# Changing a minibinder against a DUF1018 domain-containing protein

The target, a DUF1018 domain-containing protein from Alphaproteobacteria: MTLPANKLKVVHEAKRQLGLSDDLYRDILWNVAGVESARDLDDTGFDQVMARFRDLGFVSTARKRYYGDRPGMASAKQVKLIRSLWREYVGGATDDVALDHWIRRTFHVDSLRFVDADMAHRVVGALMQMKRRRSEAKAG

The starting design, a minibinder of 71 residues: HLSKKEKKELLFDILEEFLLDNVDLIDDDQMDRFIRLMNKLEKADDDEDLENIFEEFKEFMESIMESIKKQ

Folding the sequences together gives this model.
């Protein structure tokens, strides 16, 4: 089986981001997955190659595109969790403006972009407590 | 010993703490499963619901630990 085009794109982006020479890139494919071309990766081989790229410092394009890699700030995963909890709490589609307003009012930062990693924990905790209080309000 | 409300609050605390400790180690599918677990917990009506949620959390935790082991 050949690797799907979307996964092939991710492998090639990792090569580019890490600045791998063709020789080193091919050595990684061969030593990790036993293939000469990324197209020949199966699902297991793809996972193993991507794990190796992460060990070398690869950061997913989706995380990088959304907020970038900003040390000390909320990670892309923390940001995604906050957005998902907010969406579930408000019960549907919402835009970032409403979430940023709530963050600014509650945590005194201008927007989610400026939430640091420690504050991200507190934001998640607040959203969890809001969901917990909503559950309790139905009981009584 | 624990009331239904107390069990529910304990599960909220456990889920929150585990996810915050591991948020950077989970993928998008695992995060979606967490959100569904939280919705189930919010809607839980009885001990059977809470037991099912606890079992689903155990499976979620095991899936995350397997992912960490492969890194």
């Amino acid at each position: 089986m050949t690797l799907p085009a979307n996964k092939l794109k991710v492998v090639h982006e990792a090569k580019r981001q890490l600045g791998l020479s063709d020789d080193l890139y091919r050595d990684i494919l061969w030593n990790v997955a036993g293939v000469e071309s990324a197209r020949d990766l199966d699902d297991t081989g793809f996972d193993q190659v991507m794990a190796r790229f992460r060990d070398l410092g690869f950061v997913s394009t989706a995380r990088k595109r959304y907020y970038g890699d900003r040390p000390g700030m909320a990670s892309a995963k923390q940001v995604k969790l906050i957005r998902s909890l907010w969406r579930e709490y408000v019960g549907g589609a919402t835009d970032d403006v409403a979430l940023d307003h709530w963050i600014r009012r509650t945590f005194h930062v201008d927007s989610l972009r400026f939430v640091d990693a420690d504050m991200a924990h507190r934001v998640v905790g607040a959203l969890m407590q809001m969901k917990r209080r909503r559950s309790e309000a139905k009981a009584g | 010993h624990l009331s239904k409300k107390e069990k529910k609050e304990l599960l909220f605390d456990i889920l929150e703490e585990f996810l915050l400790d591991n948020v950077d180690l989970i993928d998008d599918d695992q995060m979606d499963r967490f959100i569904r677990l939280m919705n189930k917990l919010e809607k839980a009506d009885d001990d059977e619901d809470l037991e099912n949620i606890f079992e689903e959390f155990k499976e979620f935790m095991e899936s995350i630990m397997e992912s960490i082991k492969k890194q």

The site lay mainly on two helical stretches of the target, Lys77 to Glu88 and His121 to Glu136. It combined nonpolar side chains, such as Leu81, Leu85, Val124 and Met128, with several lysines, arginines and glutamates. Every structure and outcome here was computed rather than measured, with each effect judged by comparing predicted interfaces. Each candidate was made from the best design so far, called the current lead.

1. The first change was M31H, in the binder's second helix. The starting design could not be placed reliably on the target, so Met31 had no contacts to describe. Predicted binding improved, and the candidate became the current lead. His31 lay against the target's Lys80 and Leu81 and hydrogen-bonded to Ser84. A histidine ring offers both a flat packing surface and polar nitrogens, a combination that probably helped the binder settle on this mixed patch.

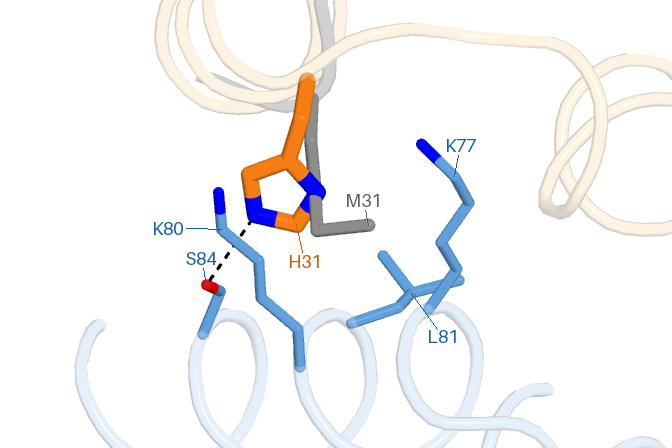
M31H, with the old side chain in gray, the new one in orange, and target residues Lys77, Lys80, Leu81 and Ser84 in blue. Throughout, dashed lines are the polar contacts of just the one model drawn; the text goes by what most predictions agree on, which may be fewer bonds.

2. This candidate combined E16K and I35M. Glu16, in the first helix, had touched the target's Met128 and formed a salt bridge with Arg132, while Ile35, in the second, had rested on Ser84, Leu85 and Glu88. The prediction was an improvement on the current lead, and both changes were kept. Lys16 retained Met128 without the salt bridge, and Met35 had the same partners as before. The binder shifted, moving its Phe12 from Lys131 and Ser135 onto Met128. Flexible methionine may have fitted better than branched isoleucine, but neither change was tested alone.

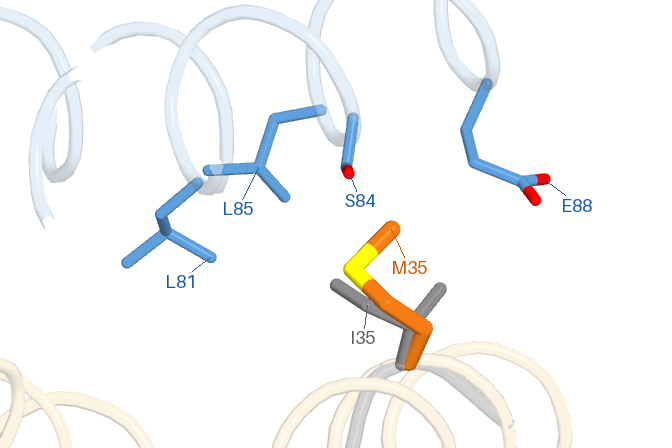
I35M beside target Leu81, Ser84, Leu85 and Glu88, with the old binder laid onto the new pose.

3. L19I altered a first-helix leucine that had packed against the target's Leu81. In this variant, modelled recognition of the target was far better, and the change was carried forward. Ile19 met Met128 instead, and the binder repositioned, gaining a salt bridge from its Glu9 to Arg132 and losing a hydrogen bond from its Asn39 to Lys131. Leucine and isoleucine are equal in size but branch differently, so the gain probably came from shape and its effect on how the whole helix sat.

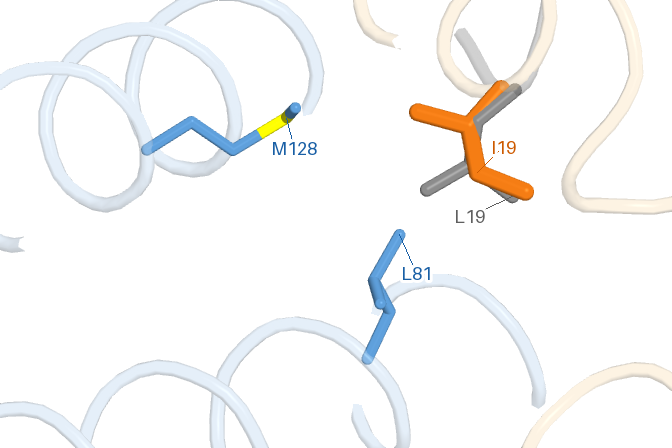
L19I beside target Leu81 and Met128, with the old binder laid onto the new pose.

4. E9W and H31V came together. The binder's Glu9 had been paired with the target's Arg132, and His31 had contacted Lys80, Leu81 and Ser84. Predicted engagement of the target waned sharply, so the current lead stood. Trp9 still lay on Arg132 but could not form a salt bridge, and Val31 reached only Lys80, with no hydrogen bond to Ser84. Losing polar interactions on both helices was a plausible cause, although the cost could not be divided between the changes.

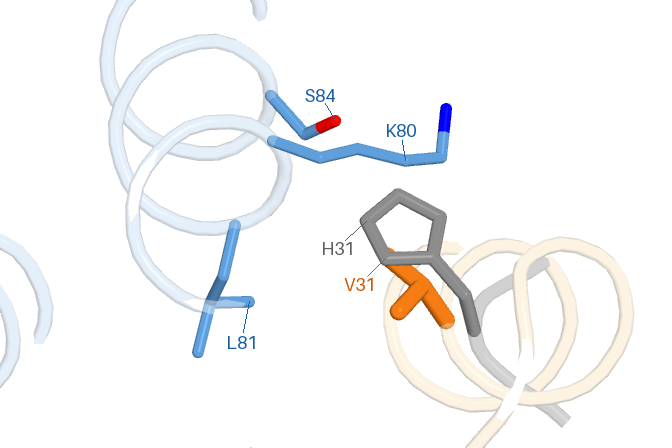
H31V beside target Lys80, Leu81 and Ser84, with the old binder laid onto the new pose.

5. E9R and N39R placed arginines in the first and second helices. Glu9 had formed its salt bridge with the target's Arg132, and Asn39 had hydrogen-bonded to Glu88. This variant was predicted to be a stronger binder than the current lead, and replaced it. In a shifted pose, Arg9 formed a salt bridge with the target's Glu136 and Arg39 with Glu88, while the binder's Lys5 also reached Glu136. The new charge pairs may have outweighed repulsion between Arg9 and the nearby Arg132, but the credit belonged to the two changes jointly.

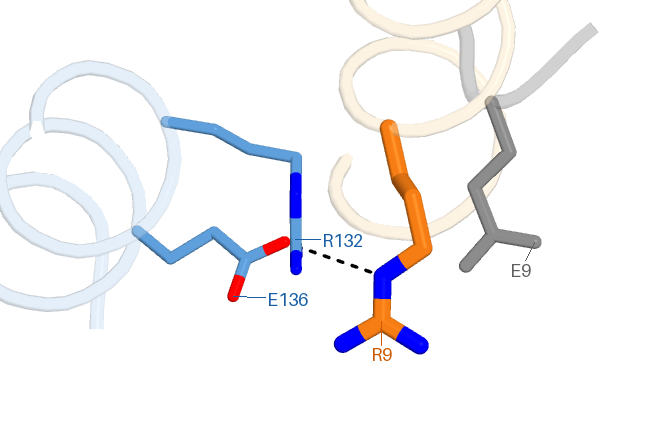
E9R beside target Arg132 and Glu136.

6. E17Y and V23L both fell in the first helix. Glu17 had made no consistent contact with the target, whereas Val23 had nestled against Lys77, Gln78 and Leu81. Computed binding weakened relative to the current lead, and the pair was dropped. Tyr17 found no steady partner, and Leu23 kept Gln78 and Leu81 but lost Lys77. Because position 23 lay in the interface, the longer leucine was the likelier cause.

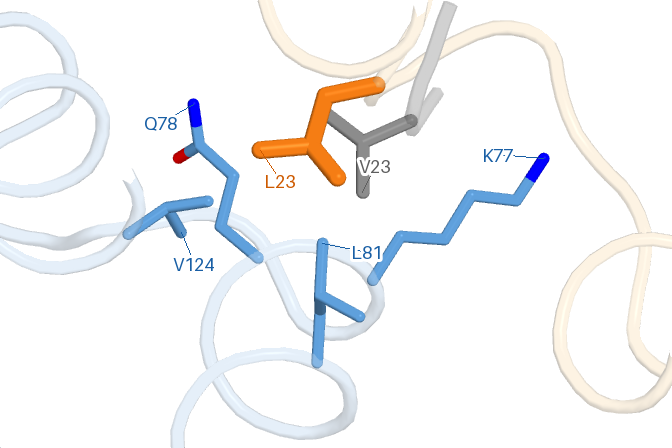
V23L beside target Lys77, Gln78, Leu81 and Val124.

7. E17Y then appeared alone, replacing the same glutamate outside the interface. The prediction showed essentially no change from the current lead, which was retained. Tyr17 again made no lasting contact with the target. This result pointed to V23L as the source of the previous candidate's decline.

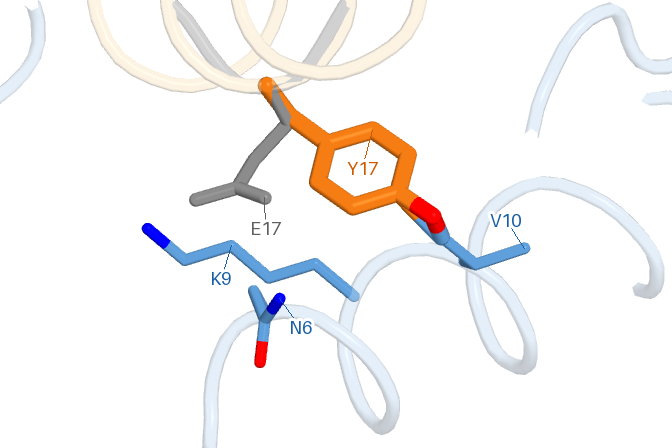
E17Y with target Asn6, Lys9 and Val10, the old binder laid onto the new pose.

8. D28Y and H31E changed the start of the second helix. Asp28 had formed a salt bridge with the target's Lys80, and His31 had packed on Lys80 and Leu81 while bonding to Ser84. Predicted recognition was far poorer, and neither change was kept. Tyr28 lay against Lys80, while Glu31 took over the salt bridge and retained Leu81 and Ser84. The binder moved, however, and its first helix lost contacts with Ser135 and Glu136. Relocating the acidic group may have pulled the binder out of its preferred position, though either change could have been responsible.

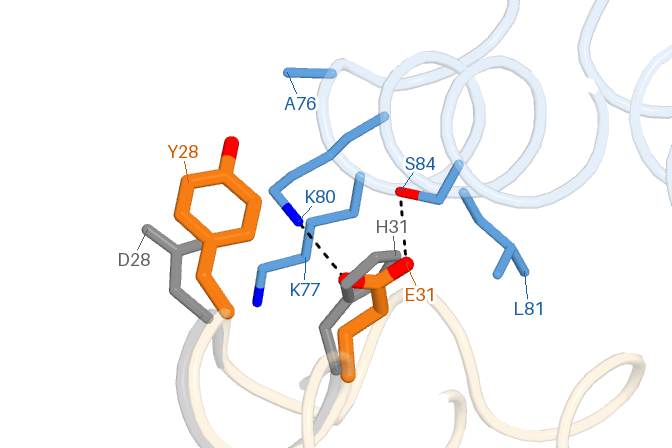
H31E and D28Y beside target Ala76, Lys77, Lys80, Leu81 and Ser84, with the old binder laid onto the new pose.

9. H31D changed only the histidine that had touched the target's Lys80, Leu81 and Ser84. This variant was modelled as a far weaker binder than the current lead and was set aside. Asp31 preserved the hydrogen bond to Ser84 but packed on neither Lys80 nor Leu81, and the binder's Ile19 also left Leu81 as the pose shifted. The hydrogen bond alone thus seemed insufficient, probably because a short, charged aspartate could not cover the surface that the ring had covered.

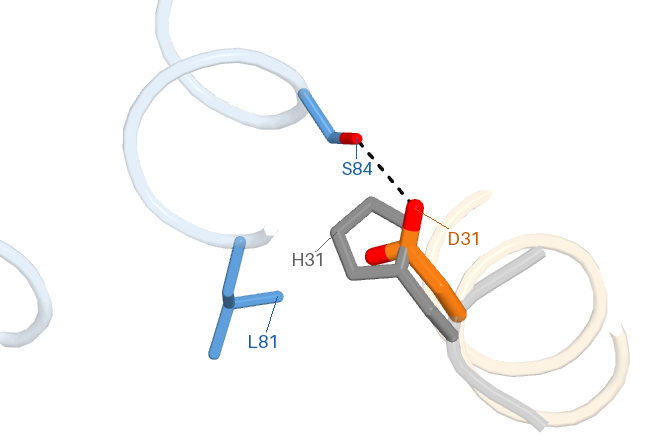
H31D beside target Leu81 and Ser84, with the old binder laid onto the new pose.

10. This candidate carried F12H and I14M in the first helix and F60W in the third. Phe12 had leaned on the target's Lys131, Arg132 and Ser135, while Ile14 and Phe60 had no regular partners on the target. Predicted engagement intensified, and all three changes entered the current lead. His12 packed against Met128 and Arg132 and hydrogen-bonded to the Met128 backbone, and a shift brought the binder's Ile19 against Met128. The new bond was an attractive explanation, since phenylalanine cannot make one. Met14 and Trp60 stayed outside the interface, but an indirect contribution could not be excluded.

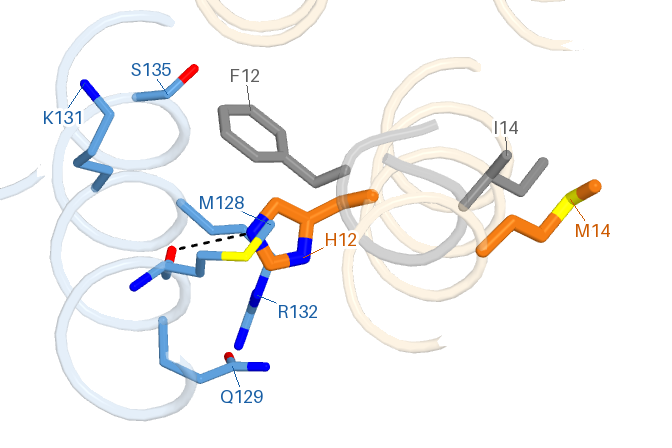
F12H and I14M with target Met128, Gln129, Lys131, Arg132 and Ser135.

11. E17Y and V23L were applied to this newer lead. Glu17 still had no stable contact, and Val23 still sat on the target's Lys77, Gln78 and Leu81. The computed result was a regression, and the pair was discarded. Tyr17 remained unengaged. Leu23 again lost Lys77, this time adding Ala120, His121 and Val124 as the binder moved, and the binder's Leu20 gained a backbone hydrogen bond to His121. The wider contact apparently did not make up for disturbing the fit that valine had allowed.

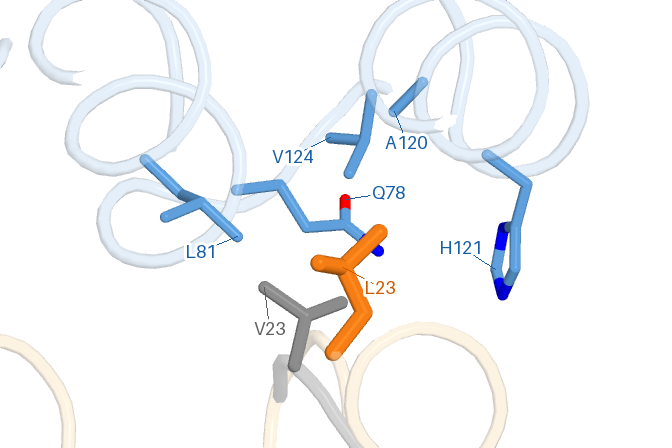
V23L beside target Gln78, Leu81, Ala120, His121 and Val124, with the old binder laid onto the new pose.

12. K5L was combined with E17Y. Lys5, early in the first helix, had packed against the target's Glu136, and Glu17 had no steady partner. Modelled recognition was intact but no better, so the current lead stayed. Despite a shift in pose, Leu5 still touched Glu136, while Tyr17 only grazed the target's Gln17. The contact at position 5 seemed to depend little on a positive charge.

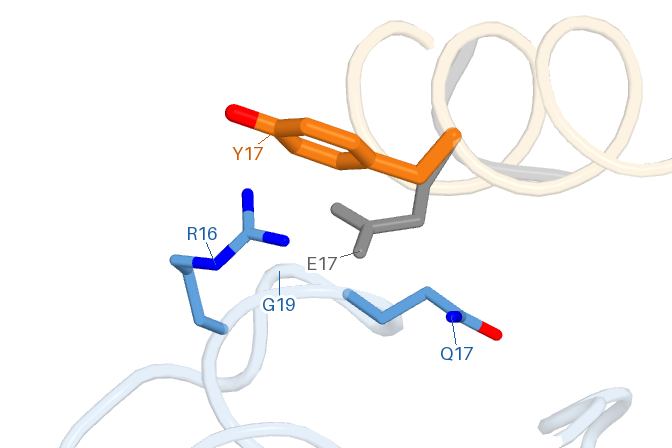
E17Y with target Arg16, Gln17 and Gly19, the old binder laid onto the new pose.

13. E17Y next accompanied M38L. Glu17 had been clear of the interface, and Met38, in the second helix, had rested on the target's Met128. In predicted binding, this variant was about the same as the current lead, and it was not adopted. Leu38 kept Met128 and added Lys131, Tyr17 made no consistent contact, and the binder's Ile19 slipped off Met128. Leucine probably served as a comparable nonpolar substitute for methionine.

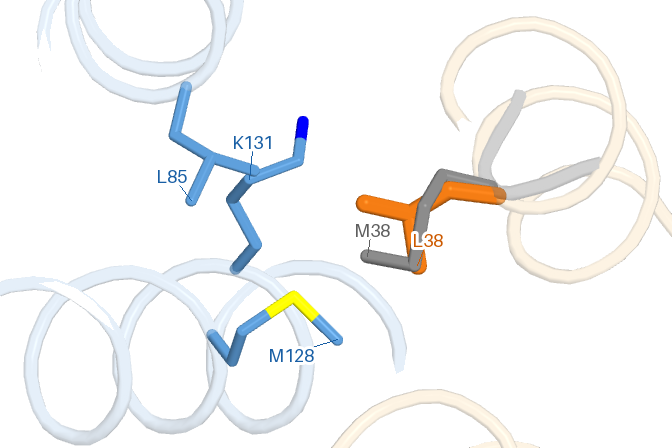
M38L beside target Leu85, Met128 and Lys131, with the old binder laid onto the new pose.

14. F18I, M38L and I64V made one change in each helix. Of the old residues, only Met38 had steadily touched the target, at Met128. Predicted engagement persisted essentially unchanged, and the current lead remained. Leu38 again met Met128 and Lys131, while Ile18 and Val64 stayed off the interface. As the pose adjusted, the binder's Leu20 gained Gly125, but Ile19 and Arg39 lost packing on Met128 and Glu88, respectively. These small exchanges may have balanced out.

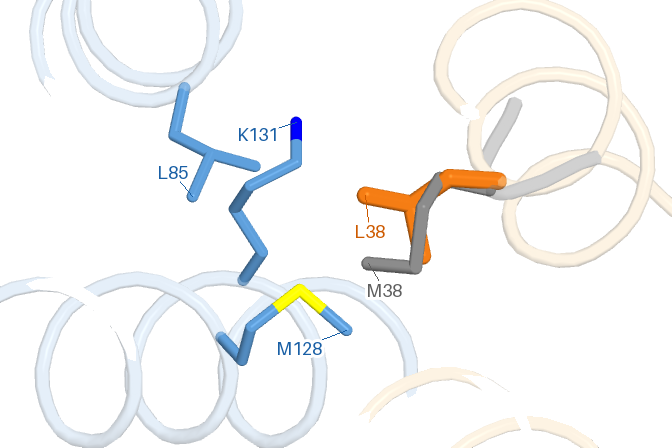
M38L beside target Leu85, Met128 and Lys131.

15. V23L was made alone, replacing the valine that had touched the target's Lys77, Gln78 and Leu81. Predicted binding weakened, and valine was retained. The binder shifted, leaving Leu23 on Gln78, His121 and Val124 but off Lys77 and Leu81. This isolated leucine as unfavorable here. Every candidate carrying it had lost the packing of position 23 on Lys77, suggesting that the larger side chain could not sit where valine did.

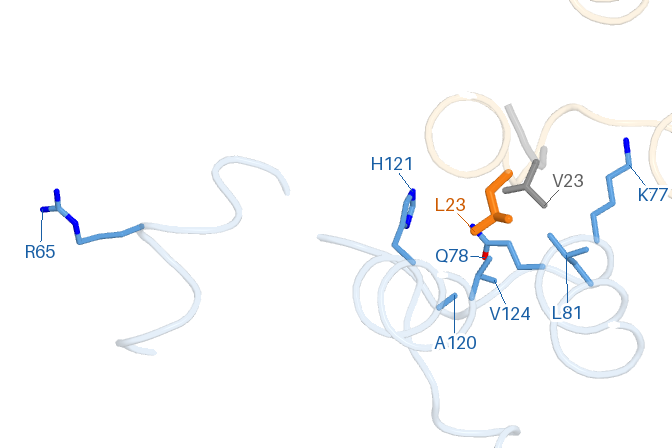
V23L with target Arg65, Lys77, Gln78, Leu81, Ala120, His121 and Val124.

16. K5L was also made alone, at the lysine that had lain against the target's Glu136. The prediction was no appreciable change from the current lead, so lysine stayed. Leu5 preserved the contact, supporting the idea that charge mattered little here. The binder's Ile19 lost Met128 in the shifted pose, so that contact by itself was unlikely to explain the large gain from L19I.

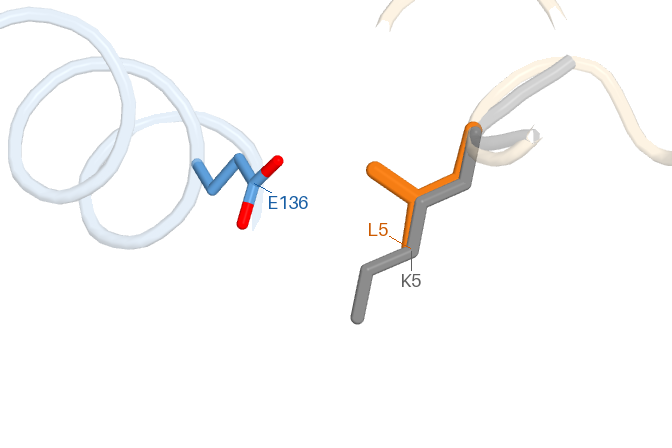
K5L beside target Glu136, with the old binder laid onto the new pose.

The best design overall was candidate 10, which had accumulated E9R, F12H, I14M, E16K, L19I, M31H, I35M, N39R and F60W. Its interface was modelled with confidence, and its predicted binding was far better than that of the starting design.

Its sequence: HLSKKEKKRLLHDMLKEFILDNVDLIDDDQHDRFMRLMRKLEKADDDEDLENIFEEFKEWMESIMESIKKQ

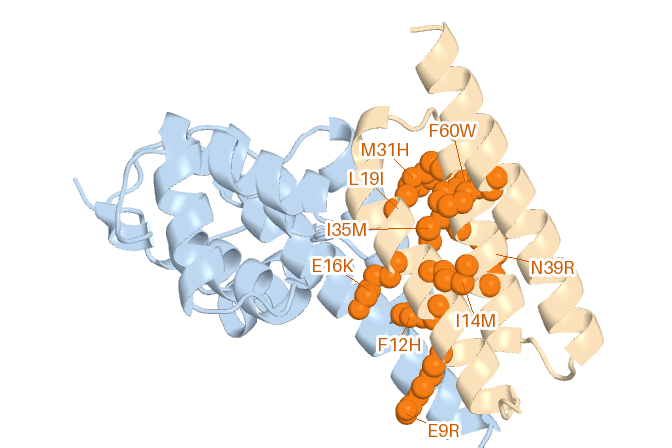
The final complex, with the target in pale blue, the binder in pale orange, and the side chains that differ from the start as orange spheres.

Against this target, the predictions favored two binder helices covering a nonpolar center. The binder's Ile19 and Phe34 spanned the target's Leu81 and Met128, Leu20 covered His121 and Val124, Met35 lay over Leu85, and either methionine or leucine at position 38 met Met128. Shape mattered: single changes favored isoleucine at 19 and valine at 23, both branched close to the backbone, over leucine.

Around that center, the predictions favored side chains that could both pack and hydrogen-bond, most clearly His31 beside the target's Lys80, Leu81 and Ser84, and less certainly His12 at Met128. Complementary charges lined the edge, with the binder's Arg9, Asp28, Arg39 and Glu42 paired with the target's Glu136, Lys80, Glu88 and Lys131, respectively, although none of these pairs was tested in isolation. The changes tried at binder positions 5 and 17 made little difference. The predictions argued against leucine at 23, aspartate at 31, and combinations that replaced His31 along with a salt-bridging residue.